# Fitting a helical minibinder to a LEA type 2 protein

A phenylalanine on one helix of the target, a LEA type 2 family protein from Alteromonadales, is surrounded by side chains from all three helices of a 65-residue minibinder. The structures described here come from a prediction model, and the effects on binding are presumably sensible guesses from it, with nothing measured.

Target sequence: MSVWKSLVMVCVLVLSGCTNIQNLRDLDVSLVKIESIPSSGLSPRFNVHLLVSNPNAQDLDIEGLSLQLNVADKKVLSGVSNQLPTLKAYSETPIEVQANVNLFYIFKVLTSLNQQSGEGIKYQLKTTIDPQGFIPLNVTKEGILDEEILQGLSTMAN

Starting binder: DHELAVFLAEIDAKGGDPEMMPYLIRKMIYFSRRIIRENRHNNSPRARTIKRFARSLIRQLQALQ

That phenylalanine is target F107, enclosed by binder L4, F7, L8, I11, M28, F31 and L57. Nearby, target F104 meets binder I11, M21, L24 and M28. Binder D12 forms a salt bridge with target K108, and binder E38 and N39 hydrogen-bond to target N114. The binder's helix 3 runs past target L110 and L113 and along the target's C-terminal stretch.

All mutations are in the binder, and residue numbers above 65 always belong to the target. Each variant is built on the incumbent, the best design so far, and compared with it.

## Helix 3 and the target's C-terminal stretch

R46Q with F53L leaves predicted affinity about where it was. Binder R46 hydrogen-bonds to the backbone of target L113, Q116 and E119, and the shorter glutamine reaches only L113. F53 spreads across target I106, V109, L110, L113, S154 and M156, while leucine keeps just L110 and S154. Binder R52 settles against S154. So much contact goes at no evident cost that the ring seems dispensable here, but the starting design stays the incumbent.

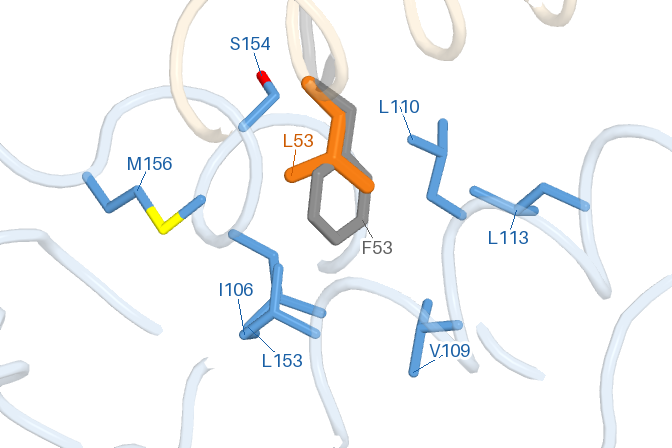
F53L, with the old side chain in gray, the new one in orange, and target residues including L110, L113 and S154 in blue. Dashes in these pictures mark polar contacts in a single prediction; the text goes by what most predictions agree on, which may be fewer bonds.

D12Q with Q60A is computed to be neutral. Removing the charge at 12 ends the salt bridge with target K108. Alanine at 60 gives up the glutamine's packing on target M156 and its hydrogen bond to the A157 backbone. Water competes well for polar interactions at an interface's edge, which may be why these seem expendable. Neither mutation is kept.

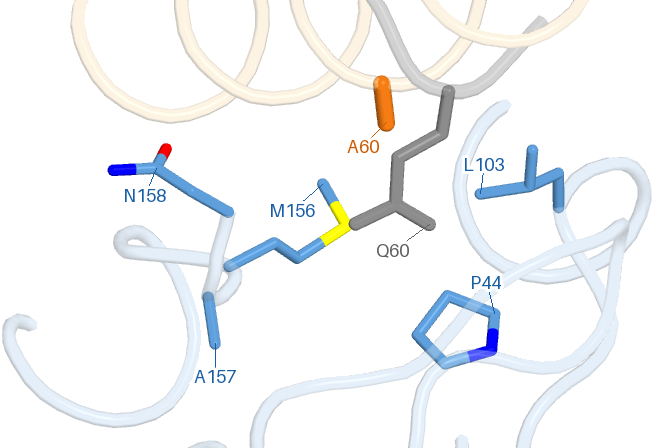
Q60A near target L103, M156 and A157.

Q60E alone is no more or less likely to bind, by the model. Glutamate still lies against target M156 and now meets target P44, but the bond to the A157 backbone is gone. Having nearly the shape of glutamine, it presumably fills the space about as well. Q60 remains.

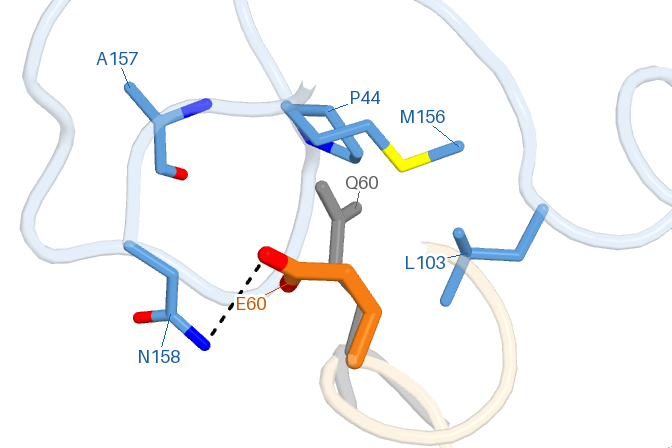
Q60E beside target P44, M156 and A157.

For P45Q with R52K, predicted affinity holds level. Proline only grazes target E147, whereas glutamine rests on it and forms a hydrogen bond. Lysine at 52, like the arginine, hardly engages target S154 and T155. The added polar contact brings no visible benefit, and the pair is set aside.

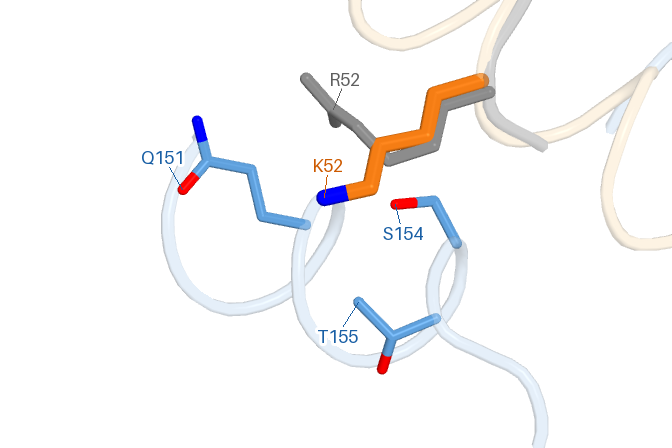
R52K near target Q151, S154 and T155.

R52S with A63W is predicted neither to stabilize nor to destabilize the complex. Serine at 52 merely brushes target S154, but the arginine had little contact to lose. Tryptophan at 63 reaches S40 in a target loop, a small polar residue that offers a large ring little to bury. Binder Q60 also loses its bond to the A157 backbone. The incumbent stands.

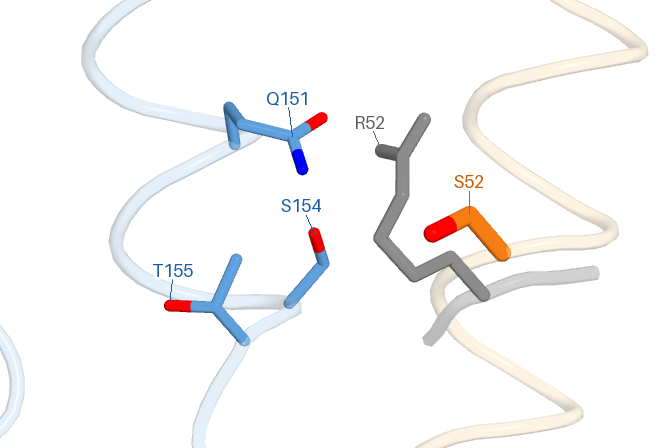
R52S with target Q151, S154 and T155.

K14Y with F53M also comes out neutral in the computation. Position 14 has no lasting contact with the target as either lysine or tyrosine. Methionine at 53 retains target L110, L113 and S154 while releasing I106, V109 and M156. As with leucine, a nonaromatic hydrophobe appears to serve as well as the ring. Neither mutation carries forward.

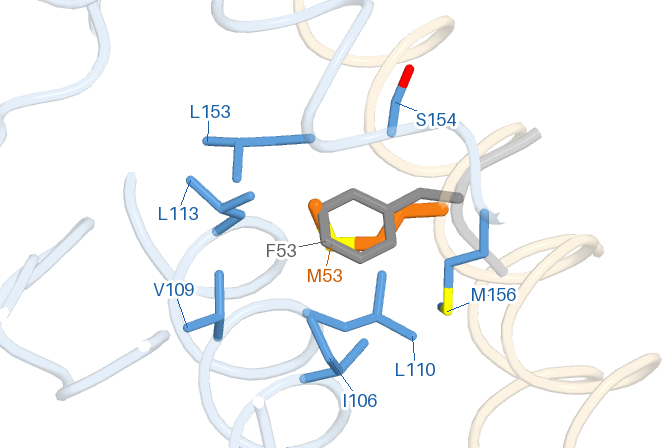
F53M among target I106, L110, L113, S154 and M156.

## Helices 2 and 3 around L110 and N114

S32A makes no appreciable difference to predicted affinity. Serine and alanine both sit just at the edge of contact with target F107 and L110, and binder L57 slips off target I106. The hydroxyl has no evident partner on the target, so it is probably not missed. The incumbent is unchanged.

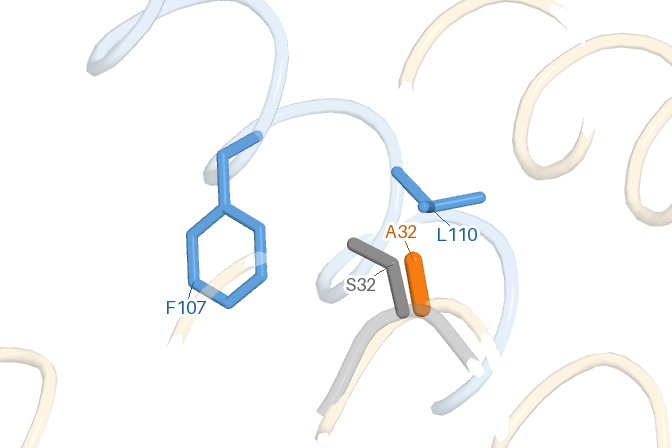
S32A next to target F107 and L110.

S32A together with R52I is computed to be favorable. A32 still only skims the target. Where R52 hovered near target Q151, S154 and T155, isoleucine packs against E147 and L150. The surrounding contacts shift too: binder R48 gains a salt bridge with E147, R46 exchanges the E119 backbone for that of G120, and F53 leaves S154.

Since S32A was neutral alone, R52I is the likely cause. Lysine and serine showed no benefit at 52, which suggests that the gain comes from placing a compact hydrophobe against L150. This variant becomes the incumbent, with both mutations.

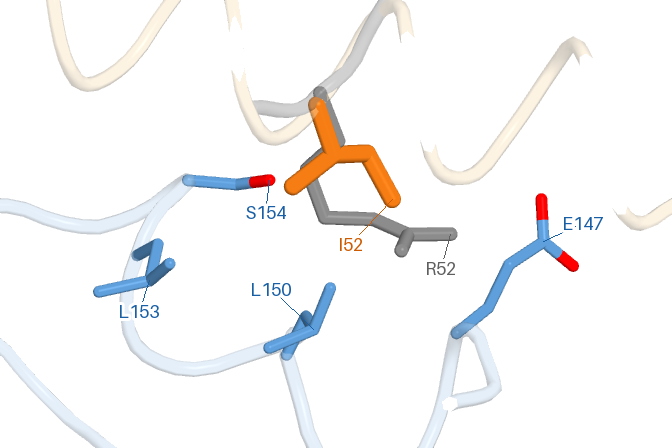
R52I by target E147, L150 and L153, with the old binder superimposed on the new pose.

With I35L and E38L, predicted affinity falls. Leucine at 35 keeps target L110 and N114 but loses the isoleucine's contact with T111. Leucine at 38 cannot replace the glutamate's hydrogen bond to N114 and makes no consistent target contact. Farther away, the salt bridge between binder R48 and target E147 disappears. Depriving the N114 amide of a partner is a plausible cost, although the two mutations cannot be separated. Both are dropped.

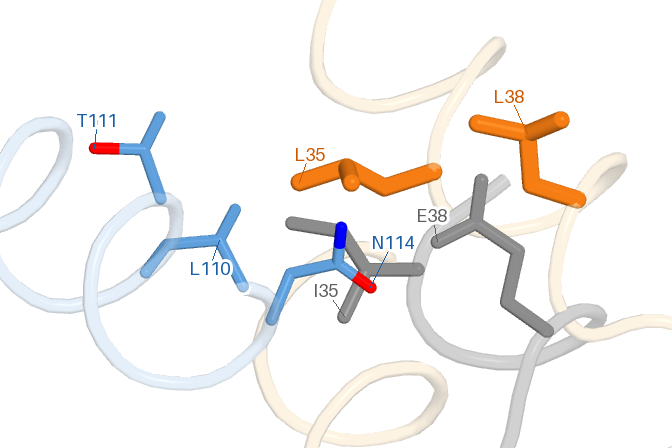
I35L and E38L facing target L110, T111 and N114.

Y30R with S56T is predicted to stabilize the complex. Neither residue at 30 stays in contact with the target. S56 lies against target L153, while threonine, with its extra methyl group, packs on F46 in a target strand. Binder L57 and Q60 both gain contact with target L103. A snugger seat for helix 3 would explain the result, though an indirect effect of Y30R cannot be excluded. Both mutations join the incumbent.

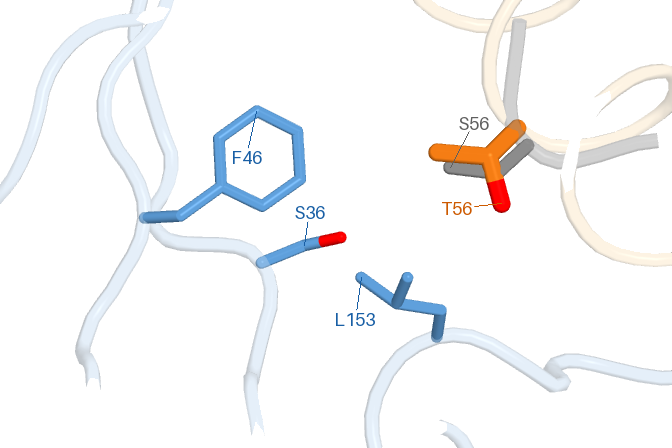
S56T beside target S36, F46 and L153.

E38Q with Q60E is about as likely to bind as the incumbent, by the model. Glutamine at 38 preserves the hydrogen bond to target N114, so that interaction apparently needs no charge. Glutamate at 60 keeps target P44 and trades L103 for target F46. Binder M21 and L64 lose their contacts with target L42 and G41, respectively. The pair is not adopted.

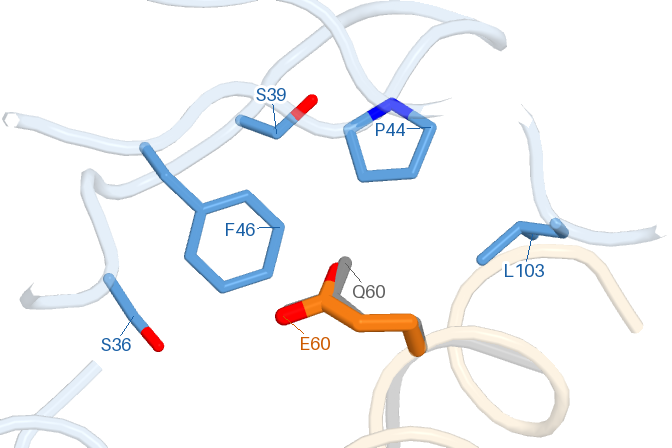
Q60E among target P44, F46 and L103.

## Helix 1 and the F104–F107 pair

I11L with T56I is computed to be unfavorable. Leucine at 11 touches target F104 and F107 just as isoleucine does, but binder L24 loses F104. Isoleucine at 56 rests on target L153 instead of the threonine's partner, target F46, and binder R59 picks up M156. Either mutation could be disturbing a close fit, even though the side chains are hydrophobic. The incumbent keeps I11 and T56.

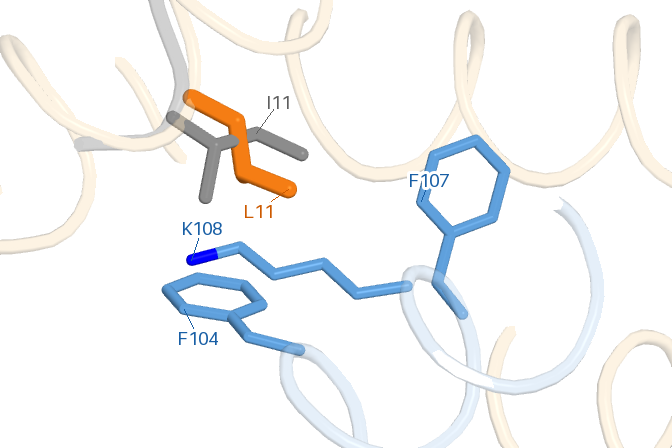
I11L against target F104, F107 and K108.

I11W with I35H is predicted to destabilize the complex. Tryptophan at 11 holds target F104 but loses F107, and binder M21 and L24 both come away from F104, as if the large ring crowds them out. Histidine at 35 retains the isoleucine's packing on target L110, T111 and N114 and adds hydrogen bonds to the latter two. Those bonds may fail to offset the disrupted hydrophobic cluster, or burying a polar ring may carry its own cost. Neither mutation is retained.

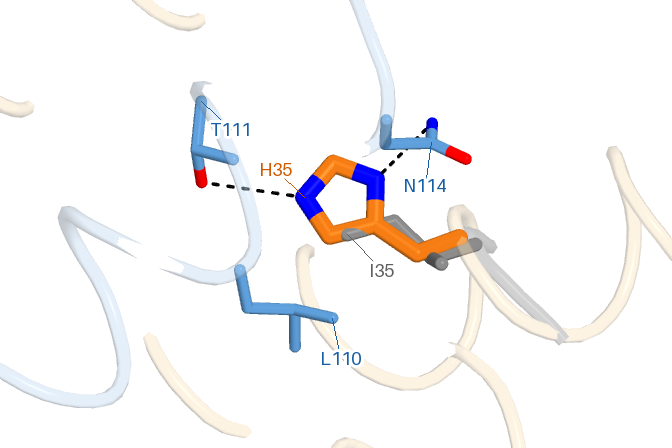
I35H with target L110, T111 and N114.

Predicted affinity falls sharply for F7H with E38R. F7 packs against target F107, but the more polar histidine keeps no stable contact. Arginine at 38 only brushes target N114, without the glutamate's hydrogen bond. Binder I11 and L24 also lose F104, and I35 loses L110. The aromatic cluster and the polar contact weaken together, which could explain the size of the drop without showing which matters more. The variant is discarded.

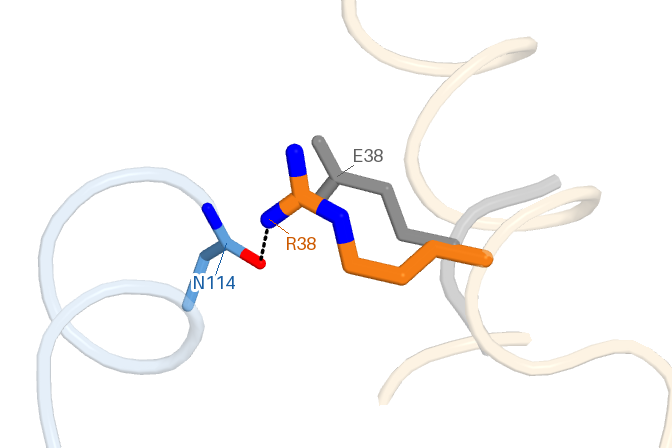
E38R beside target N114.

## The flanks of L110 and L150

F53I is more likely to bind, by the model. In the incumbent, F53 now lies against target L145 and L150. Isoleucine instead spans L110 and L150, linking two target helices, and neighboring binder I52 gains packing on E147. Its short, branched shape probably fits this gap better than a flat ring does. Leucine and methionine were tried before the contacts around helix 3 shifted, so they are not a direct comparison. F53I enters the incumbent.

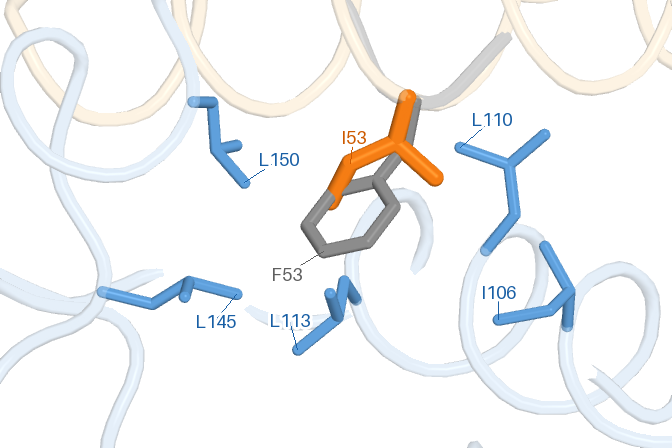
F53I among target L110, L113, L145 and L150.

I53F with T56L is computed to be strongly unfavorable. The restored phenylalanine touches target L113, L145 and L150 but gives up L110, and binder I52 loses E147. Leucine at 56 meets target F46 and L153, as threonine does in the incumbent, yet binder R59 loses its hydrogen bond to the L153 backbone. Undoing F53I presumably accounts for part of the drop, and extra bulk at 56 may add to it. I53 and T56 stay.

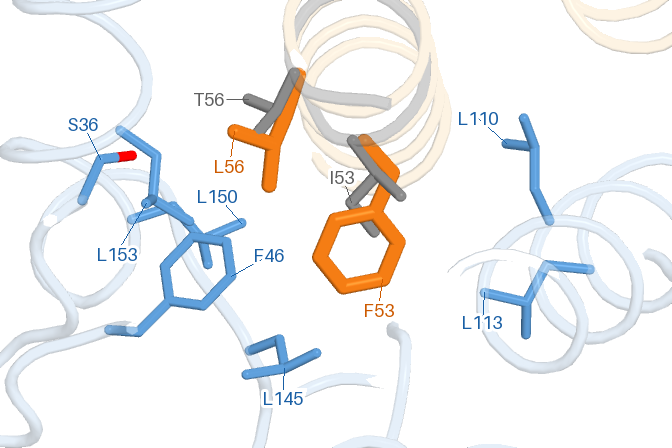
I53F and T56L with target F46, L110, L113, L145, L150 and L153.

A32M with R48Y makes binding less likely, by the model. Methionine at 32 packs on target F107 and L110, which alanine scarcely reaches, but binder I35 loses L110 and I50 moves from L113 to L110. Tyrosine at 48 still lies against target E147 but cannot form the arginine's salt bridge. Binder R46 also loses the G120 backbone. Crowding at 32, the missing charge pair or both may be responsible, and the incumbent is kept.

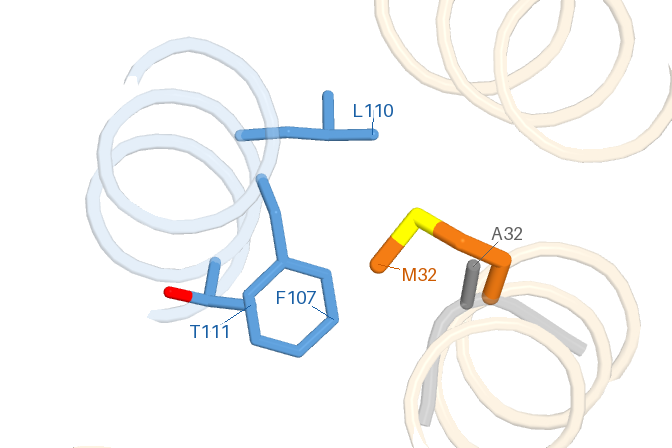
A32M next to target F107, L110 and T111.

I35A with E38D leaves predicted affinity essentially unchanged. Alanine at 35 loses target T111 but still meets L110 and N114, and the shorter aspartate maintains the hydrogen bond to N114. The variant containing I35L also lost T111, so its setback more plausibly came from E38L or from the leucine's shape. The incumbent keeps I35 and E38.

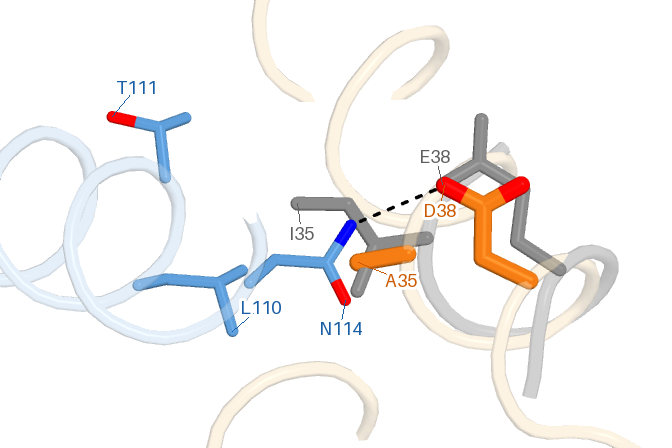
I35A and E38D by target L110, T111 and N114.

## The complex as a whole

The best design carries Y30R, S32A, R52I, F53I and S56T. It is computed to be far more favorable than the starting binder, and the model is confident in its interface.

Final binder: DHELAVFLAEIDAKGGDPEMMPYLIRKMIRFARRIIRENRHNNSPRARTIKIIARTLIRQLQALQ

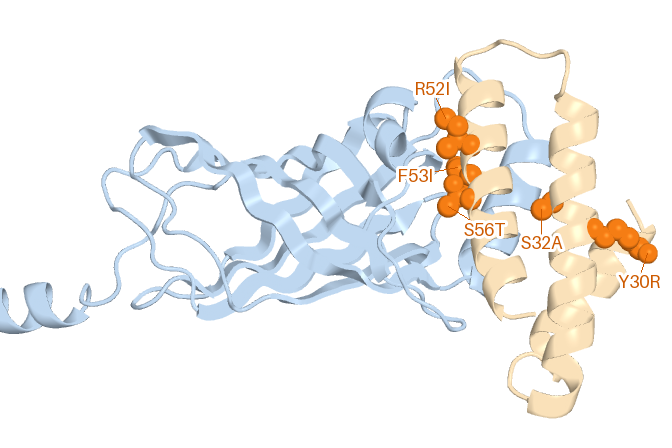
The final complex, with the target in pale blue, the binder in pale orange, and side chains that differ from the start as orange spheres.

The predictions favor a close hydrophobic enclosure of target F104 and F107, supplied by binder L4, F7, L8, I11, M21, L24, M28, F31 and L57. Of these, only F7 and I11 are varied, always alongside another mutation, and each such variant lowers predicted affinity.

The clearest computed gains lie on helix 3. They point to compact, branched hydrophobes at 52 and 53, with I52 on target E147, L150 and L153, and I53 between L110 and L150. Threonine appears to suit 56, against target F46 and L153, while variants with isoleucine or leucine there fare worse in the model.

Among the polar contacts, the predictions favor a hydrogen-bond partner for target N114 at 38, where glutamate, glutamine and aspartate all serve, and they lean toward keeping R48 opposite E147. Position 60 tolerates several side chains, and 35 accepts alanine.

The model's results argue against a ring at 53, added bulk at 11, 32 or 56, histidine at 7, and leucine or arginine at 38, though all but the first warning rest on paired mutations. Extra contacts alone do not raise predicted affinity, and this target appears to prefer side chains that fit without displacing their neighbors.